A greasy isoleucine stands out on one strand of the target, a transcription elongation factor from the TACK group of archaea, because much of the surface around it is charged. The binder is an antibody Fv, made of a heavy chain (HC) and a light chain (LC). No assay stands behind anything here: the structures and the effects on binding are all a model's predictions.

Target sequence: MGRKKRRRTFALKRVKRQSSMFRCPSCQHTSIVIDIDRKAGIARISCINCGLKRTIEVGEEEEQVDVYARFYDSFTEGT

Starting design: VH: QVQLQQSGSELVRPGASVKLSCKASGYTFTSHNIHWVKQRPGQGLEWIGTINPRTGDAYYDEKFKNKATLTVDTSSSTAFMQLSSLTSEDSAVYFCTRNGKVNGIVTFFAYWGQGTLVTVSA VL: QAVVTQESALTTSPGETVTLTCRSSTGAVTEGHFVNWVQEKPDHFFTGLIGDTDIRVPGVPARFSGSLIGHKAALTITGAQTEDESVYFCALSHSDRLVFGGGTKLTVL

Predicted starting complex, target first:
Amino acid sequence: MGRKKRRRTFALKRVKRQSSMFRCPSCQHTSIVIDIDRKAGIARISCINCGLKRTIEVGEEEEQVDVYARFYDSFTEGT
Amino acid sequence: QVQLQQSGSELVRPGASVKLSCKASGYTFTSHNIHWVKQRPGQGLEWIGTINPRTGDAYYDEKFKNKATLTVDTSSSTAFMQLSSLTSEDSAVYFCTRNGKVNGIVTFFAYWGQGTLVTVSA
Amino acid sequence: QAVVTQESALTTSPGETVTLTCRSSTGAVTEGHFVNWVQEKPDHFFTGLIGDTDIRVPGVPARFSGSLIGHKAALTITGAQTEDESVYFCALSHSDRLVFGGGTKLTVL
């Protein structure tokens, strides 16, 4: 699908309003991006600076700040 | 050692309901999601749904959202699936299966119960 | 709505390298699909092998590896052994559904 009008319609439906990045506990840059897939019950956590990757199981009511807090706690505990 | 011990086989009549259990041991029950999977002879595997035992949230495939109800009892470390309004199409082996986690990465379907045979017969 | 397709059967010999594939009807398989591989041995004995594309479940032999190749997911067994004769399922997570492939029967002769 390379036609401009179809690609633009597709892109408009995929625009995300991502408002925040978080401090990476590994490299200390504000570069953590959190992508929550609520129906799969999982979040992907990635650092766009150092490449750290994690995934975490999430509840329906958890927001990015809640995910970040649990990720941070689990990362600093070393498990 | 992670174990998921499922309840014994069921012989039930059309229109009835059945509640299957999956007792977990060898880990902290609330730390990992549990899926339920259906296997009919010659039909491969179908994902029914997933429950987060920490929050109680359940997620269902559209095909099963009016057939299956997933619950947990954290005090007994047991997950349950209730199947309602049974028909011959519900005759299958049903599995519970737990996610794993390796170096902070969730893996789906890592550990499996032995399966429960449900036979729906008039 | 995705249909997940696997080879129905493959035959290999001990010591050979064999690759099983997993294709989606909706397009290329990506890391966002959380590809998982499961082994079924006789009498409904299931074990997880690979999750999130390439992560081995603890206890799985190193000869099993996962990857994305040519818009498909792949399970590679490097140096197949006779006990690897099994049915192998892949599963994809996309659009909030977990969808299994039809399974590949691997024969090791």

Binder residues are numbered sequentially along each chain, not by an antibody scheme. The isoleucine is I42 of the target. In the starting model, two binder rings, HC F108 and LC F34, pack against it. On one side lie the target's basic residues K39, R44, K53 and R54; on the other lie the acidic E57, E60 and E62, with R70 close by. HC CDR-H3 runs along the target's T55, pairing backbone to backbone, while CDR-H2 reaches the acidic side. The starting design is the first current lead, and each step below is compared with the lead of its moment.

The first step makes two mutations in CDR-L1, LC E31R/F34P. E31 holds the target's R44 through a backbone H-bond, and F34 lays its ring on I42 and R44. The pair brings a large predicted loss, so the lead is unchanged. The model finds no reliable placement for the variant, leaving no new contacts to read. A likely reason is that proline has no aromatic ring to cover I42, though the added positive charge near R44 may matter as much.

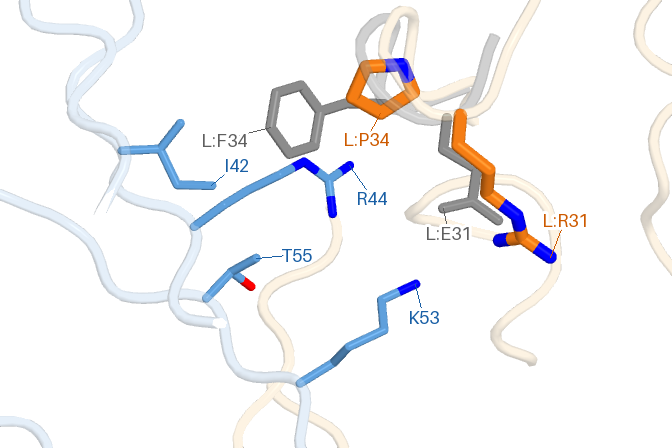
LC E31R/F34P laid onto the earlier design's pose, near the target's I42, R44, K53 and T55, with the old side chains in gray, the new ones in orange and the target's residues in blue. Here and below, any dashes link polar atoms that lie close in one sampled model; the text follows the consensus of the predictions, so the two can differ.

Next comes HC N33Q/LC D52F, one mutation in each chain. N33, in CDR-H1, packs on the target's E57 and makes a backbone H-bond to it; D52, in CDR-L2, forms a salt bridge with R44. Together the mutations are predicted to be severely damaging, and the lead stays. Again no dependable pose emerges. Phenylalanine has no charge to offer R44, which may contribute, but the two changes cannot be separated.

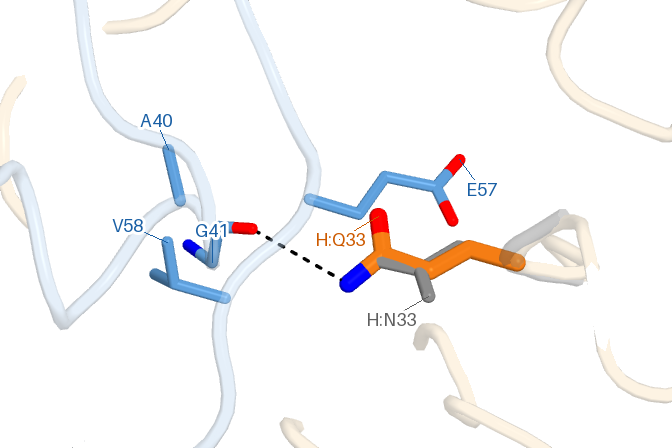
HC N33Q beside the target's A40, G41, E57 and V58.

The third step returns to LC position 34 with a single mutation, F34Y. The phenylalanine touches I42 and R44 through packing alone. Predicted affinity rises, and F34Y joins the current lead. Y34 still packs on I42 and R44, adds A40, and forms an H-bond to R44. The probable advantage is that tyrosine keeps the aromatic ring while its hydroxyl gives a polar partner to a charged neighbour.

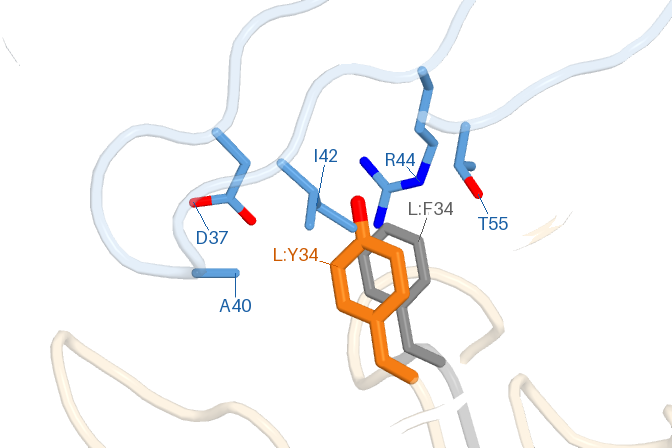
LC F34Y among the target's D37, A40, I42, R44 and T55.

One residue along, LC V35A trims a valine that has no steady contact with the target. The smaller side chain is predicted to be advantageous and is carried forward. A35 touches nothing on the target either, and the H-bond from Y34 to R44 even drops out of the model. The contacts do not explain this gain; an effect inside the antibody is possible, but nothing here shows one.

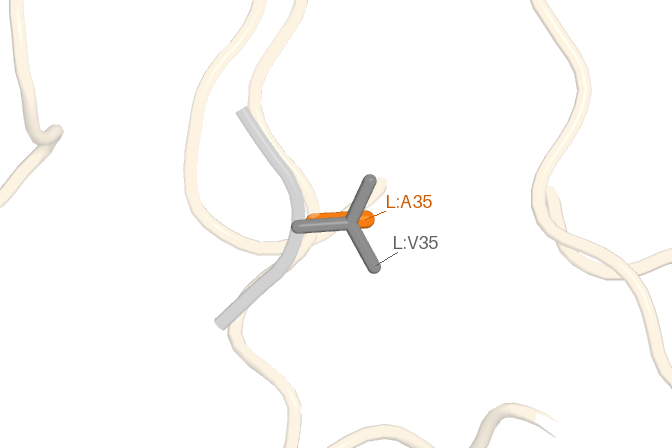
LC V35A, with no target residue close enough to be drawn.

HC V106L/LC G32A enlarges two small residues. V106, in CDR-H3, makes a backbone H-bond to the target's T55 and packs on T55, I56 and E57; G32, in CDR-L1, only comes near R44. The model predicts a large loss, and neither mutation is kept. Yet L106 retains all those contacts and adds I42, while the side chains of HC Y59 and LC Y34 gain H-bonds to V58's backbone and to R44. The one listed loss is the H-bond from HC K101 to the backbone of T55. More contact is clearly not the same as better predicted binding, and the contact list does not account for the drop.

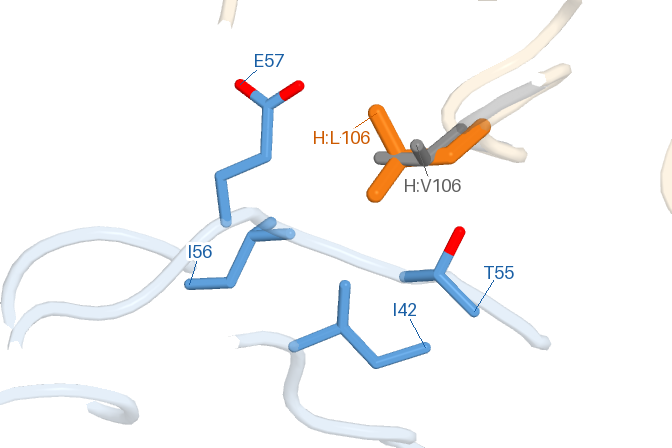
HC V106L beside the target's I42, T55, I56 and E57.

In HC G104N, a CDR-H3 glycine gains a side chain. G104 pairs with the target's T55 through a backbone-backbone H-bond. This single mutation is predicted to diminish binding greatly, so glycine stays. The modelled H-bond survives, N104 packs on the target's R54, and contacts elsewhere increase, including a salt bridge between LC D52 and R44. Those contacts give no cause for the loss. One inference is that the strand pairing has little room for anything larger than glycine.

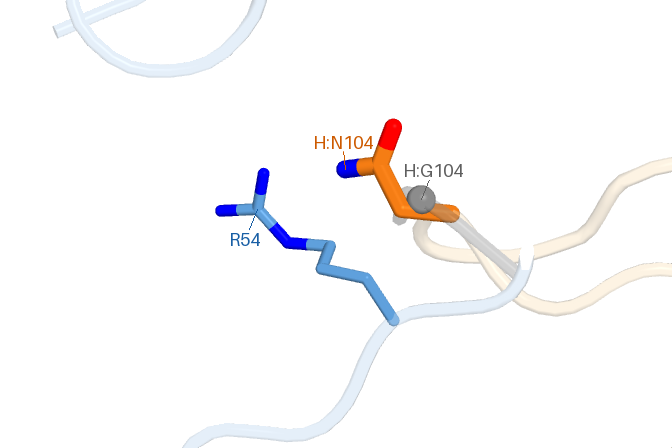
HC G104N beside the target's R54.

HC V106D tests an acid at the valine position, where the lead has its backbone H-bond to T55 and its packing on T55, I56 and E57. Predicted affinity falls steeply, and the valine remains. D106 keeps the backbone H-bond and adds a side-chain H-bond to T55, but its packing shrinks to T55 alone. It also brings a negative charge close to E57, and the H-bonds to E57 from HC N33 and N99 disappear. Repulsion between like charges is a plausible reason.

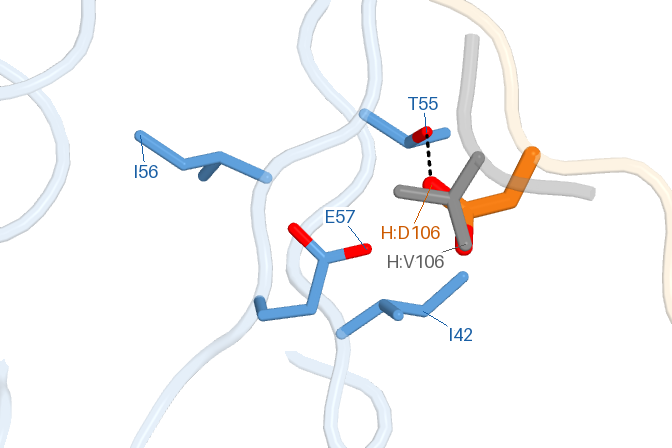
HC V106D facing the target's I42, T55, I56 and E57.

HC H32F/N33I replaces two polar CDR-H1 residues with greasy ones. H32 merely approaches E57, while N33 packs on it and holds it with a backbone H-bond. The result is another large predicted loss, and the lead does not move. The model cannot settle the variant on the target. Greasy side chains suit a charged glutamate poorly, which may be part of the story, but the pair does not show which mutation matters more.

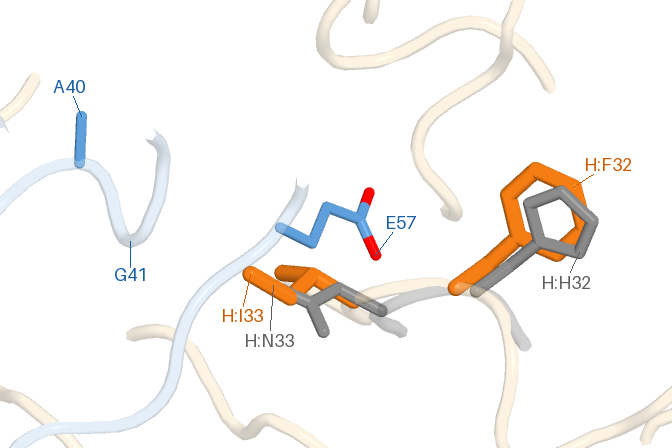
HC H32F/N33I near the target's A40, G41 and E57.

With HC T55P/G104M, the changes fall in two loops. HC T55, in CDR-H2, packs on the target's G59, and G104 keeps its backbone pairing with the target's own T55. Together they are predicted to be strongly damaging, and the lead keeps both original residues. No trustworthy pose is available. Methionine's bulk in place of glycine is a reasonable suspect, though the rigid proline could also be to blame.

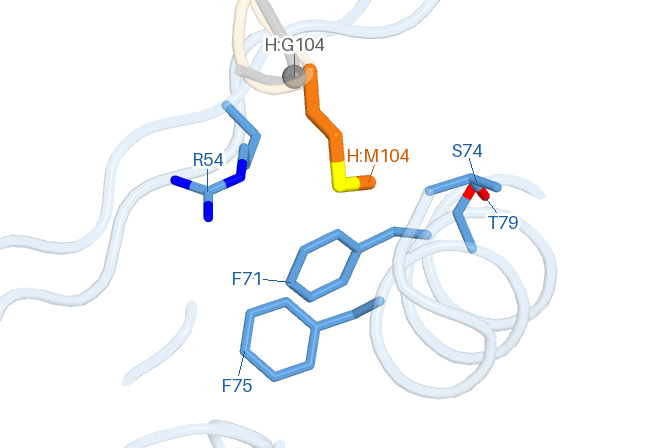
HC G104M near the target's R54, F71, S74, F75 and T79.

HC F29L/N103G pairs a CDR-H1 mutation with one in CDR-H3. F29 has no steady contact with the target, and N103 comes only marginally near R54. The pair is predicted to boost binding, and both mutations enter the current lead. L29 still makes no contact, and G103 sits near R54 much as N103 did. The contacts offer no explanation, and the credit cannot be divided between the two.

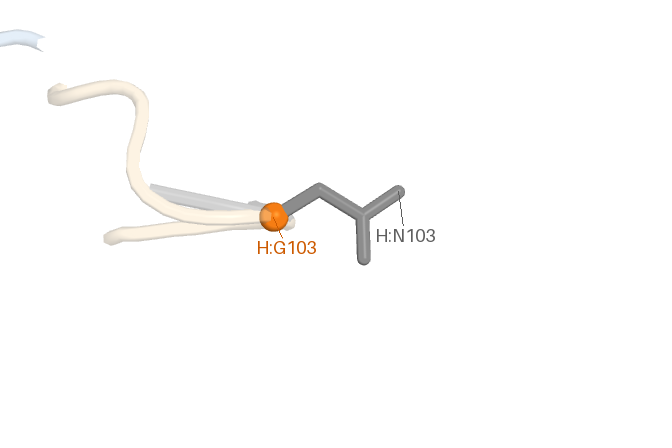
HC N103G, with no target residue close enough to be drawn.

HC R54L/I105Y changes a charged residue in CDR-H2 and a greasy one in CDR-H3. The binder's R54 forms a salt bridge with the target's E62 and packs on R70, despite the like charge there; I105 packs on the target's own R54. A large predicted loss follows, and the lead is retained. The variant has no pose firm enough to interpret. Leucine cannot replace arginine's charge opposite E62, but I105Y may share the blame.

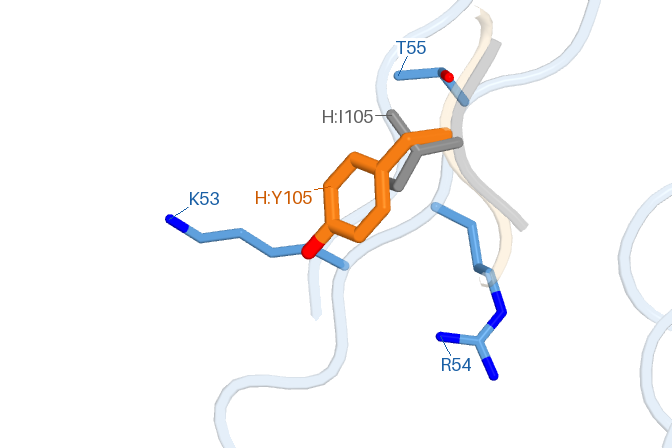
HC I105Y laid onto the earlier design's pose, near the target's K53, R54 and T55.

HC R54G changes that arginine alone, removing the whole side chain that reaches E62 and R70. On its own, the mutation is predicted to be severely damaging, and arginine stays. Once more the model yields no secure placement. Because nothing else changes, the loss belongs to this position: glycine has neither the charge to pair with E62 nor a side chain to cover R70, which probably explains it.

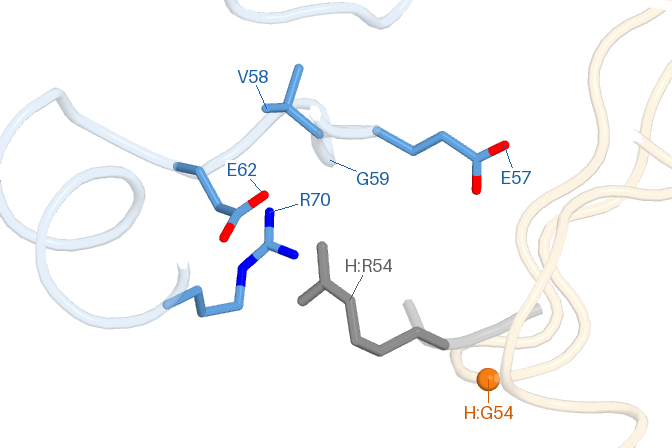
HC R54G near the target's E57, V58, G59, E62 and R70.

HC K101V removes a lysine in CDR-H3 whose side chain forms an H-bond to the backbone of the target's T55. The mutation is predicted to be tolerated, with binding about the same, so the lead keeps its lysine. V101 makes no steady contact with the target. The lost H-bond seems to be worth little overall, perhaps because neighbouring CDR-H3 residues still hold T55.

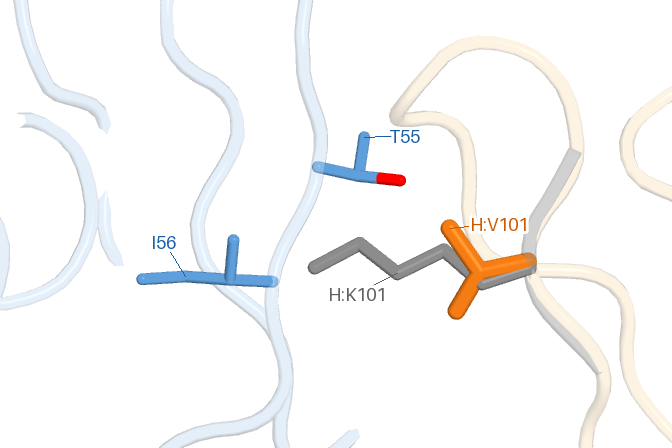
HC K101V beside the target's T55 and I56.

HC N52V/HC V106Q/LC S93G makes three mutations at once. N52, in CDR-H2, uses its side chain for an H-bond to the backbone of V58; V106 has its familiar place on T55, I56 and E57; S93, in CDR-L3, lies at the margin of A40. The trio is predicted to be heavily damaging, and none of it is adopted. No reliable pose results. Valine cannot make the H-bond that asparagine makes, one possible reason among three changes.

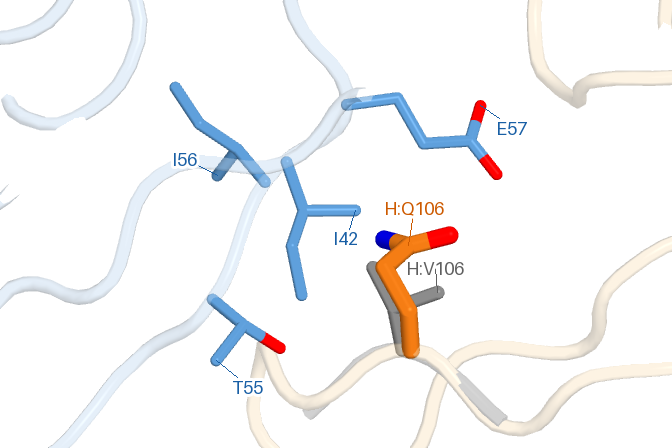
HC V106Q laid onto the earlier design's pose, near the target's I42, T55, I56 and E57.

LC S93N/H94I/L98W reworks CDR-L3. S93 is still only at the edge of A40, and neither H94 nor L98 has a steady contact with the target. Here the model predicts a gain, and all three mutations are carried forward. N93 now forms an H-bond to K39 and packs on A40, while I94 and W98 still make no contact. Nearby, LC G32 gains a backbone H-bond to K39, and HC V106 shifts its packing from E57 towards I42. Asparagine's polar amide suits a lysine, a likely contribution, but the three mutations were not tested apart.

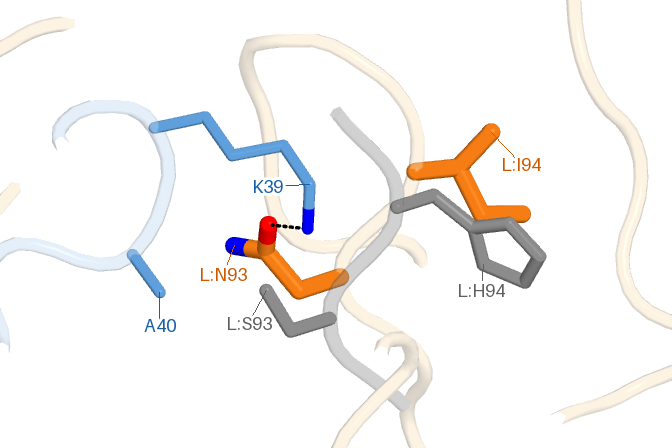
LC S93N/H94I near the target's K39 and A40.

HC G103Y/G104P replaces two adjacent glycines in CDR-H3. G103 lies near the target's K53 and R54 without a firm contact, and G104 makes the backbone pairing with T55. Predicted affinity falls sharply, and both glycines stay. The model gives no usable pose. A bulky tyrosine and a rigid proline are both poor stand-ins for small, flexible glycines, although their effects cannot be told apart.

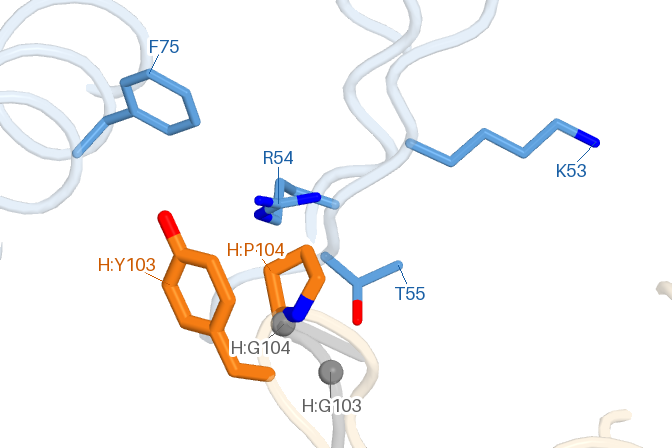
HC G103Y/G104P laid onto the earlier design's pose, near the target's K53, R54, T55 and F75.

The best design is therefore the lead that carries LC F34Y, LC V35A, HC F29L/N103G and LC S93N/H94I/L98W. Its predicted gain over the starting design is large.

Final design: VH: QVQLQQSGSELVRPGASVKLSCKASGYTLTSHNIHWVKQRPGQGLEWIGTINPRTGDAYYDEKFKNKATLTVDTSSSTAFMQLSSLTSEDSAVYFCTRNGKVGGIVTFFAYWGQGTLVTVSA VL: QAVVTQESALTTSPGETVTLTCRSSTGAVTEGHYANWVQEKPDHFFTGLIGDTDIRVPGVPARFSGSLIGHKAALTITGAQTEDESVYFCALNISDRWVFGGGTKLTVL

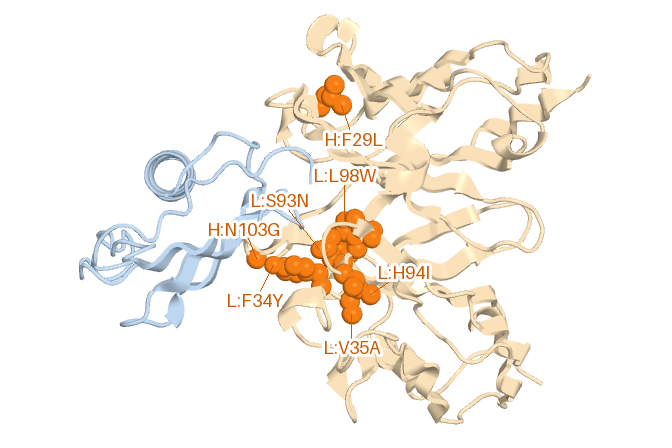
The whole final complex, with the target in pale blue, the binder in pale orange and the side chains that differ from the start shown as orange spheres.

Taken together, the predictions favor a binder that matches each part of this mixed surface. Opposite the acidic side, HC position 54 needs a long, positively charged side chain: arginine reaches E62 and R70, and removing it alone is very costly. Along T55, the predictions favor a small, greasy valine at HC 106. Aspartate fails there by itself, and leucine and glutamine fail in company, so an acid near E57 is best avoided and extra size or polarity is doubtful. HC 104 should stay glycine; asparagine alone is damaging, and the combinations with methionine or proline fare no better.

Around I42 and R44, LC 34 favors an aromatic ring with a hydroxyl, as tyrosine provides. At LC 93, a polar asparagine beside K39 and A40 looks promising, though it was tested only with two other changes. Asparagine at HC 33, next to E57, is the cautious choice, since glutamine and isoleucine appear only in losing combinations. HC 101 is more forgiving, as its lysine can become valine at little predicted cost. Finally, LC V35A improves the prediction without touching the target, and HC F29L/N103G does so without a clear change in contacts, so a contact list is a guide to this site and not a full account of it.